The target was the LtfC/p132/Gp6 beta-sandwich domain-containing protein from Priunavirus.

Target sequence: MIENRVLDLSVDSKIAFAYVLKFQDVSVDPQGNTTTTDIDITGATFKSSIKDSLDDDGRLITDIDIRVATPNAGIATMTITKDKVDILEKAAVKDREKYNPRIRFVGYYDVIMTMPNKTPIRILEGKVYINDGVTG

Starting minibinder: DDRLRLTFYDDFDGKPRTVDIDPADFPAPSFVVIVIIRYRDDGRVRISVYDFRIDFDDDGRARVRRLRR

In silico complex, binder last:
Amino acid sequence: MIENRVLDLSVDSKIAFAYVLKFQDVSVDPQGNTTTTDIDITGATFKSSIKDSLDDDGRLITDIDIRVATPNAGIATMTITKDKVDILEKAAVKDREKYNPRIRFVGYYDVIMTMPNKTPIRILEGKVYINDGVTG
Amino acid sequence: DDRLRLTFYDDFDGKPRTVDIDPADFPAPSFVVIVIIRYRDDGRVRISVYDFRIDFDDDGRARVRRLRR
Repeated sequence: MIENRVLDLSVDSKIAFAYVLKFQDVSVDPQGNTTTTDIDITGATFKSSIKDSLDDDGRLITDIDIRVATPNAGIATMTITKDKVDILEKAAVKDREKYNPRIRFVGYYDVIMTMPNKTPIRILEGKVYINDGVTG
Repeated sequence: DDRLRLTFYDDFDGKPRTVDIDPADFPAPSFVVIVIIRYRDDGRVRISVYDFRIDFDDDGRARVRRLRR
């Protein structure tokens, strides 16, 4: 469970990447009872890029495709095609993570969501890693 | 109706949750991760993550099972 909008992505090499995003409001009544309500995301748009640096001169590696799927249930899809995963794999640093040598750092991403008639907000951000499989 | 139903126990409140997805919305991945983003009334954001595997058989049908992390 994560208490902020930071979510690092683990992308398997050689296959497409797919996440399902689901958006909910949480309410707590005076008795302490918790209620979750799906957020209707009809008309929401998303923009997401993966860059090699957080600096202003960071270079775009590729983008992430985010689309509304089931708007009344608050469901969107977050995907990277295999061809774009191959781009990430080539962009990944050559140094491997100390405690997991199949993991390599790629860069940074965020997700900007714009609801109808609302200002854009950054809803997710984090690091992107490639997991090398044994098959190659 | 070829929707896939993803079922898991939600760590947030311990209740079972179901998310229905359409396989046509996805490239053919070996993993699907459910990320539930919850906005609280105090302005905090809570993220819950659940991993699943989508397996395609020789007929192009998809099966979903949950992986432990």

All structures and effects on binding described here were predicted by a model, and none was measured in a laboratory.

The first step made two swaps in the binder, Arg38Ser and Asp41Phe, and came out behind the starting design in the prediction. Arg38, on the binder's third strand, had hydrogen-bonded to target Gln24 and rested against target Val26. Serine kept the bond but lost the packing. Phe41, in the following loop, only grazed the target. The pair may have given up useful nonpolar contact while leaving a large ring exposed, and neither swap was kept.

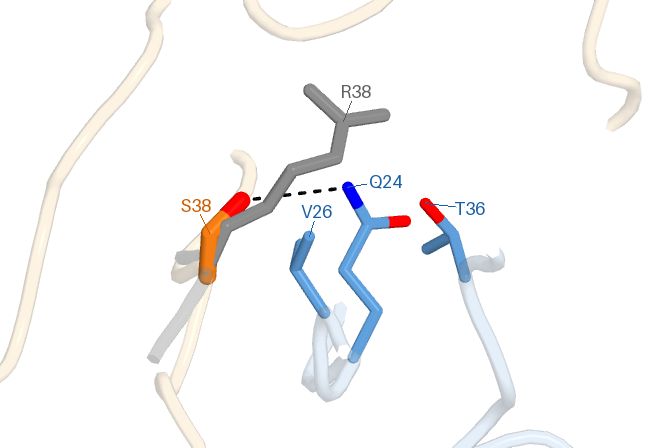
Arg38Ser is shown with the old side chain in gray, the new one in orange, and target Gln24, Val26 and Thr36 in blue. Dashes in these pictures mark polar contacts in a single prediction; the discussion ignores those that don't recur across predictions.

Pro27Gln and Ser30Lys, both in the loop before the third strand, were predicted to destabilize the complex. Pro27 had sat against target Ala16 and Thr79, whereas glutamine found no lasting partner, and Lys30 only brushed target Ala18. The binder shifted, losing the hydrogen bonds from its Arg3 to target Thr70 and from its Val33 backbone to target Ala18. The rigid proline may have helped seat this loop, although the swaps were not tested separately.

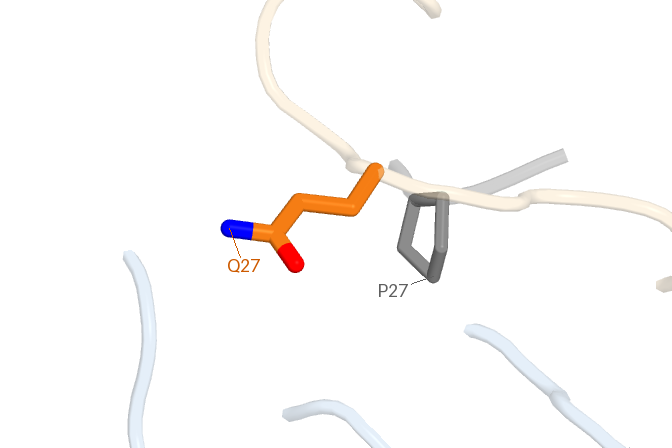
Pro27Gln is shown with the old binder laid onto the new pose and no target residue near enough to draw.

With Asp20Glu and Val33Ala, the modelled interface improved. Glu20, on the second strand, stayed at the fringe of target Thr70 and Ile75, as aspartate had. Ala33, on the third strand, kept valine's packing against target Tyr19 and its backbone bond to target Val20, though not the one to target Ala18 in this model. No new contact explained the gain. Both swaps were carried forward as the working design.

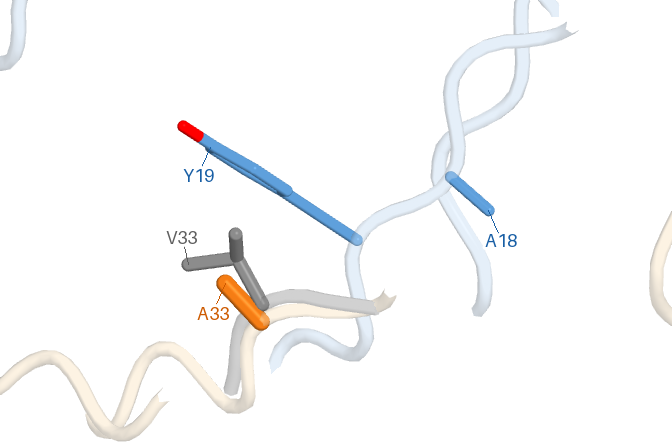
Val33Ala is shown beside target Ala18 and Tyr19.

Tyr39Phe, further along the third strand, left the prediction about level. Either ring lay against target Phe23 and Ile39, and the backbone bonds to target Gln24 and Val26 persisted. Phenylalanine also reached target Ile121 and Ile123, without a net benefit. The hydroxyl therefore seemed dispensable in this hydrophobic patch, and the working design retained tyrosine.

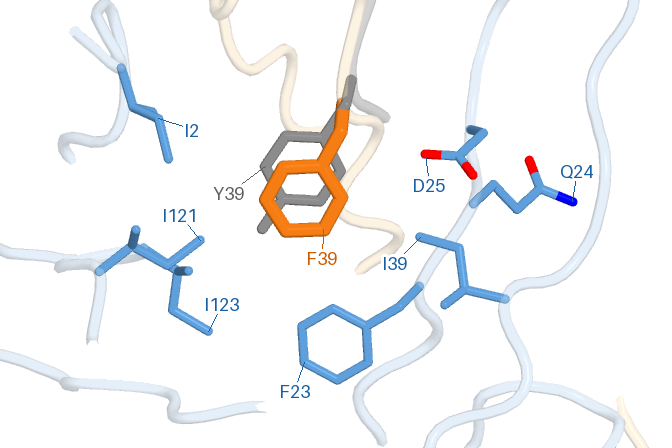
Tyr39Phe is shown among target residues including Phe23, Ile39, Ile121 and Ile123.

The next step paired Arg17Tyr with Asp41Trp and scored about the same as the working design. On the second strand, Tyr17 traded arginine's hydrogen bond to target Thr36 for one to target Gln24, and leaned on target Lys22. Trp41 spread over target Val26, Ser27, Val28 and Thr34, where aspartate had made little contact. Covering more surface did not by itself help, and both swaps were set aside.

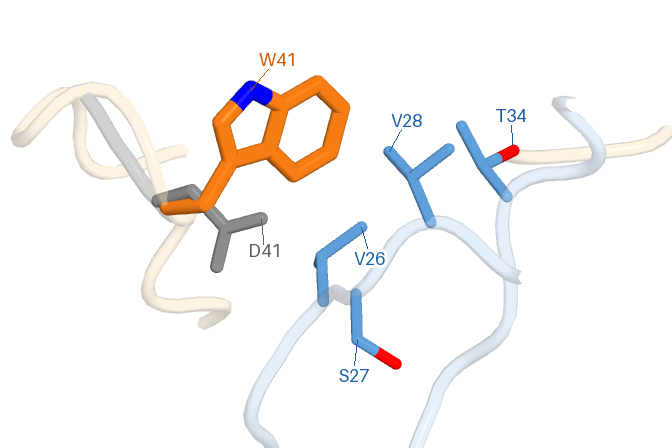
Asp41Trp is shown with target Val26, Ser27, Val28 and Thr34.

A variant carrying Pro29Ile, Ser30Pro and Ala62Leu was inferior by the score. None of the original residues had touched the target consistently. In the loop, Ile29 now met target Ala16 and Ala18 and Pro30 skimmed target Ile15, while Leu62 on the fifth strand still had no stable partner on the target. Meanwhile binder Pro27 lost target Ala16, and binder Ile47 lost target Leu7. The decline could not be assigned to any one swap.

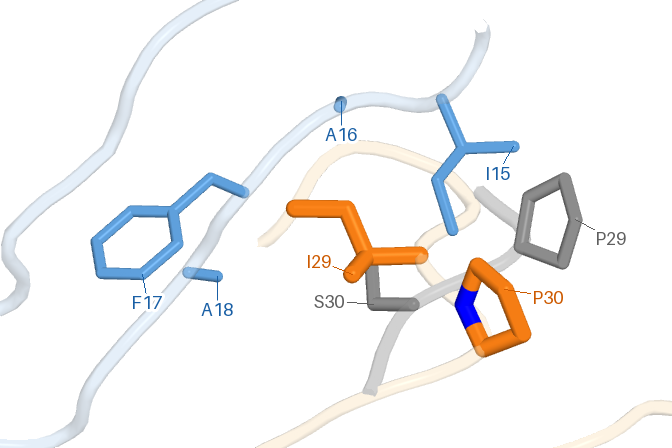
Pro29Ile and Ser30Pro are shown beside target Ile15, Ala16, Phe17 and Ala18.

Ile34Val, Arg40Val and Asp41Ser together were predicted to stabilize the complex. The two third-strand swaps changed few contacts: position 34 remained marginal to target Val20, and Val40 packed against target Val26 as arginine had. Ser41, however, formed a backbone hydrogen bond with target Val26 that aspartate had lacked. Valine favors extended strands, so the combination plausibly lengthened the pairing between the binder and target strands. All three swaps entered the working design.

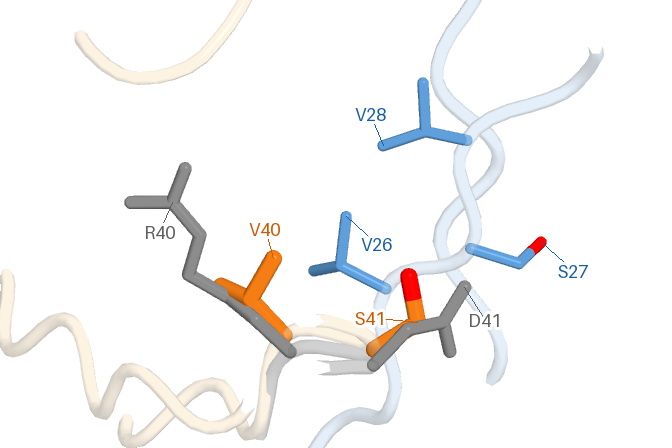
Asp41Ser and Arg40Val are shown with target Val26, Ser27 and Val28.

The modelled interface deteriorated with Ile36Ala, in the middle of the third strand. Isoleucine had lain against target Lys22 and Gln24, but alanine hardly reached the lysine. Binder Phe12 also lost target Thr36, and binder Val40 lost target Val26. Lysine and glutamine have nonpolar stems beneath their polar tips, and covering those stems probably required more bulk than a methyl group offered.

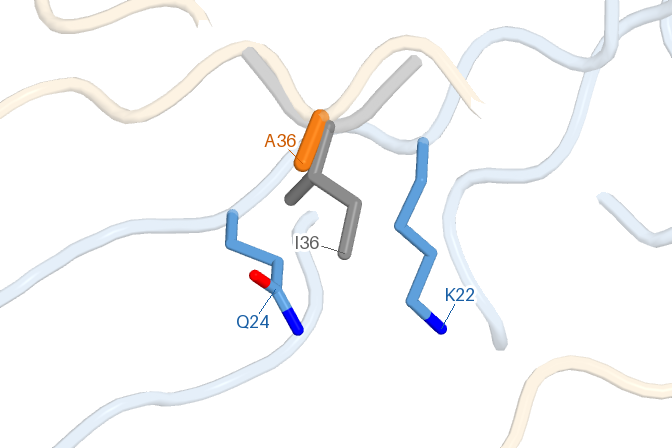
Ile36Ala is shown next to target Lys22 and Gln24.

Ile37Met with Ser41Ala came out behind in the prediction. Ile37, on the third strand, had made backbone bonds to target Lys22 and Gln24 and set its side chain against target Phe23 and Leu124. In the variant the binder docked differently: Met37 lay against target Gln24 and Val26 without those bonds, and Ala41 lost the backbone bond to target Val26. Flexible methionine may have held the strand in place less well than beta-branched isoleucine, though the loop swap could also have contributed.

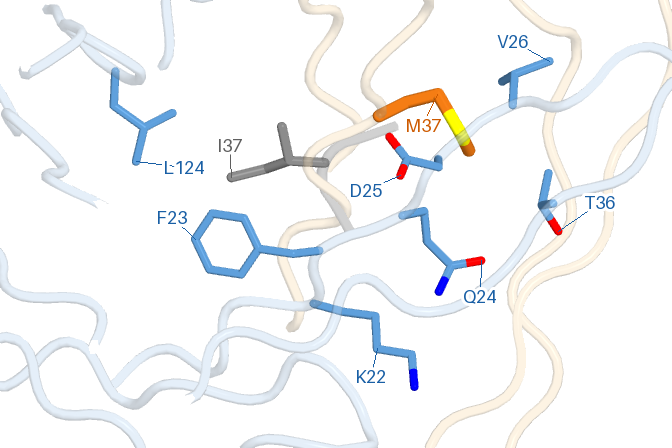
Ile37Met is shown with target residues including Lys22, Phe23, Gln24, Val26 and Leu124.

Combining Phe26Leu with Val34Ile made no appreciable difference to the score. Binder Phe26, in the loop after the second strand, had covered target Ala18, Val20 and Thr77, and leucine held on to only Thr77. Binder Ile21 lost target Val20, while Ile34 touched that residue as lightly as valine had. The thinner packing was tolerated, but the working design stayed unchanged.

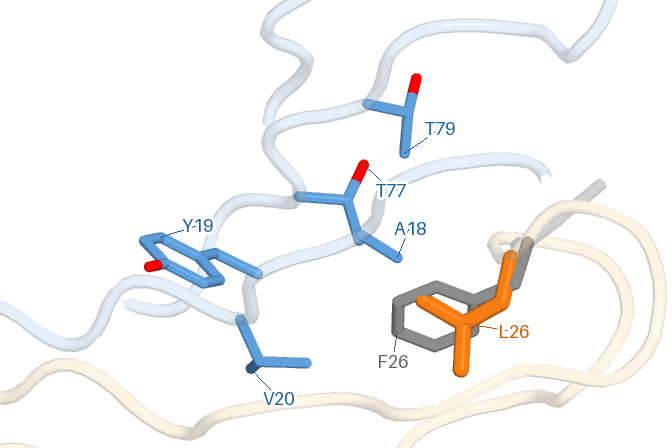
Phe26Leu is shown with target Ala18, Tyr19, Val20, Thr77 and Thr79.

Phe26Leu alone was superior by the score and joined the working design. Leu26 made only glancing contact with target Ala18, Val20 and Thr77, but binder Ile21 now settled against target Thr77. The smaller side chain may have given the second strand room to adjust, although the contacts did not fully explain the gain. This variant differed from the previous one only at position 34, suggesting that isoleucine there had cancelled the benefit.

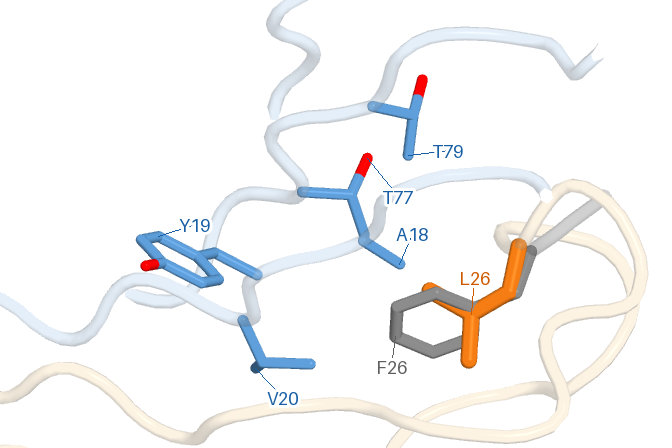
The single swap Phe26Leu is shown beside target Ala18, Tyr19, Val20, Thr77 and Thr79.

Arg17Leu, Asp25Leu and Val35Thr were jointly predicted to destabilize the complex. Leu17 gave up arginine's faint contacts, and Leu25, in a loop, gained packing against target Ala69. On the third strand, Val35 had nestled among target Leu7, Tyr19 and Leu21. Threonine preserved the backbone bonds to target Val20 and Lys22 but packed only against Leu21. Placing a hydroxyl in this nonpolar site was a likely cost, though it was not isolated from the other swaps.

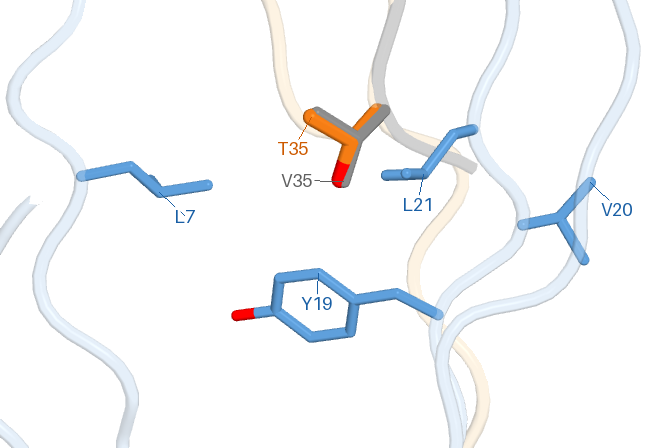
Val35Thr is shown with target Leu7, Tyr19, Val20 and Leu21.

When Val35Thr was paired with Ala33Leu, the modelled interface deteriorated. In the working design, Ala33 had touched target Tyr19 and made backbone bonds to target Ala18 and Val20. The binder now slid, and both swapped positions lost their backbone bonds, leaving Leu33 against target Val20 and Thr35 against target Lys22. Binder Val32 took over the bond to target Val20, suggesting a slip in strand register. Leucine may have been too bulky for a site that accepted valine and alanine, compounding the polar swap.

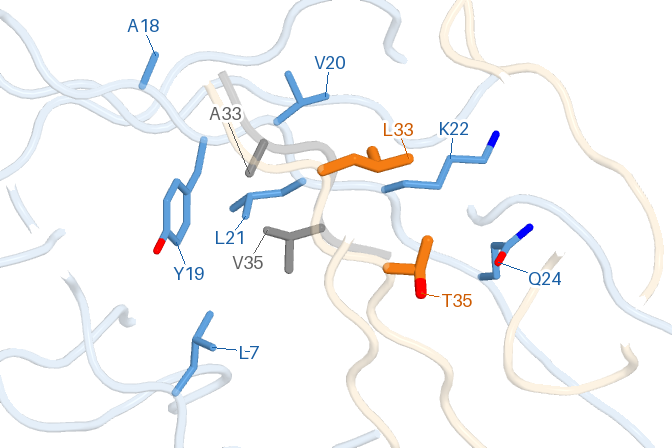
Val35Thr and Ala33Leu are shown with target residues including Leu7, Tyr19, Val20, Leu21 and Lys22.

Pro23Ala, in the loop after the second strand, came out roughly even in the prediction and was not adopted. Neither residue engaged the target steadily. Binder Arg3 lost its hydrogen bond to target Thr70 and binder Ile47 lost target Leu7, which suggested that those contacts were of secondary importance.

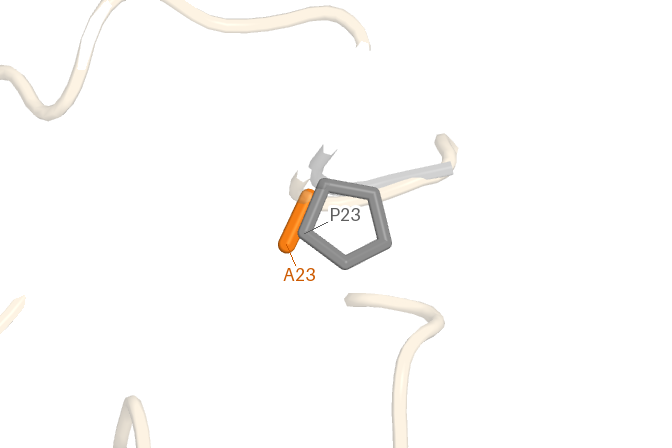
Pro23Ala is shown with no target residue close enough to draw.

Val19Phe, Phe31Thr and Ile36Leu together fell far behind in the prediction. On the second strand, Phe19 kept valine's contact with target Ile75 and added target Val20 and Lys22. On the third, Thr31 lost the ring's packing against target Ile15, and Leu36 leaned on target Lys22 in place of Gln24. Binder Phe12, Ile21 and Val40 also lost target Thr36, Thr77 and Val26, respectively. Crowding at position 19 and poorer support along the third strand were both plausible causes, but their shares were unresolved.

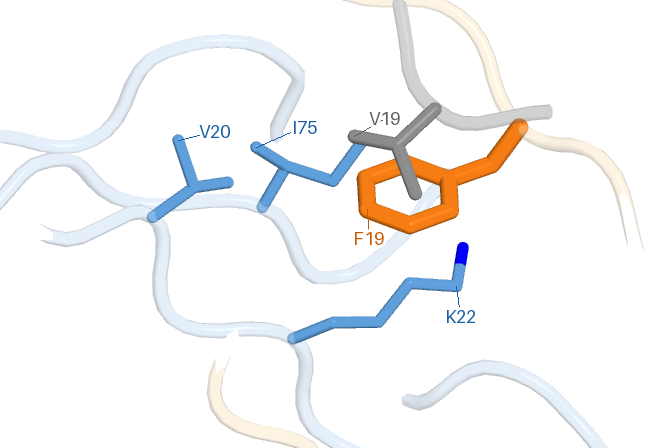
Val19Phe is shown beside target Val20, Lys22 and Ile75.

Pro29Ile and Ser30Pro, this time without Ala62Leu, left the score essentially unchanged and were not kept. Ile29 lay across target Ala16, Phe17 and Ala18, and Pro30 met target Ile15, where the old loop residues had made little contact. Other gains included a salt bridge from binder Arg46 to target Glu3. Possibly offsetting these, binder Ile21 lost target Thr77 and binder Ala33 lost its backbone bond to target Ala18. Because the working design had changed since the earlier triple swap, this did not establish Ala62Leu as the cause of that decline.

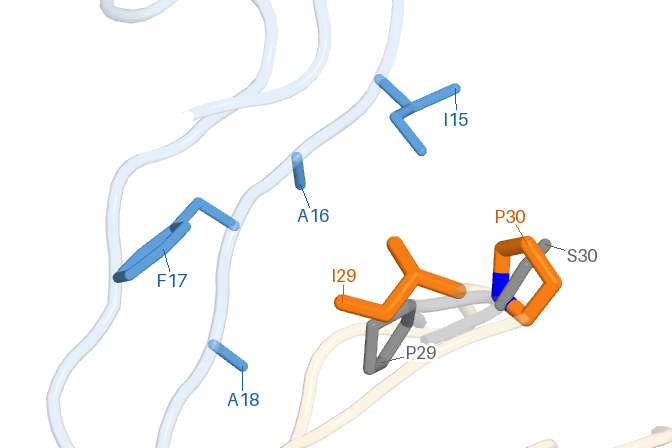
Pro29Ile and Ser30Pro are shown with target Ile15, Ala16, Phe17 and Ala18.

The best design overall carried Asp20Glu, Phe26Leu, Val33Ala, Ile34Val, Arg40Val and Asp41Ser. It came out far ahead of the starting design in the prediction, and its interface was modelled with confidence.

Final minibinder: DDRLRLTFYDDFDGKPRTVEIDPADLPAPSFVAVVIIRYVSDGRVRISVYDFRIDFDDDGRARVRRLRR

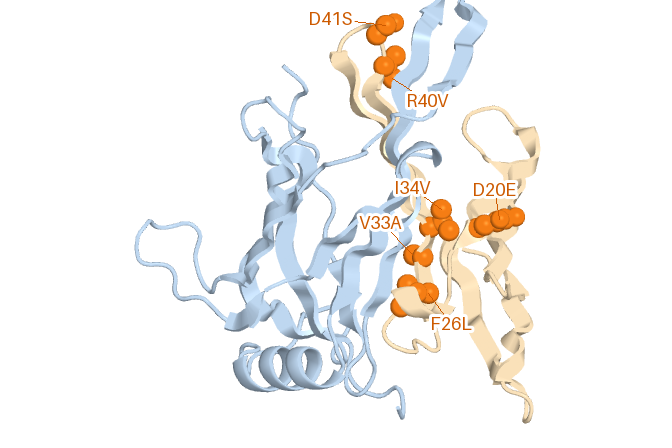
The whole final complex is shown with the target in pale blue, the binder in pale orange, and side chains that differ from the start as orange spheres.

Against this target, the predictions favored a binder strand paired edge to edge with the target stretch from Ala18 to Val26, through backbone bonds at binder positions 33, 35, 37, 39 and 41. Along that strand, the favored pattern was a small residue at 33 against target Tyr19, valine at 35 among target Leu7, Tyr19 and Leu21, and isoleucine at 37 against target Phe23 and Leu124. Either tyrosine or phenylalanine served at 39, against target Phe23 and Ile39. Isoleucine was preferred to alanine at 36 and valine to isoleucine at 34, while Val40 and Ser41 accompanied the longer pairing. Around the strand, the best model set binder Val19 against target Ile75, binder Ile21 against target Thr77, binder Pro27 against target Ala16, Ala18 and Thr79, and binder Phe31 against target Ile15, with leucine preferred to phenylalanine at binder position 26.

The predictions disfavored trimming Ile36 and any tested combination that moved the binder out of its pose. On evidence from combined swaps only, they also argued against a polar residue at 35, leucine at 33, methionine at 37, added bulk at 19, and the loss of Pro27, Phe31 or Arg38. Larger hydrophobic residues in the binder's loops often added contacts without improving the score, so the predictions favored preserving the strand pairing and its close nonpolar fit over simply covering more of the target.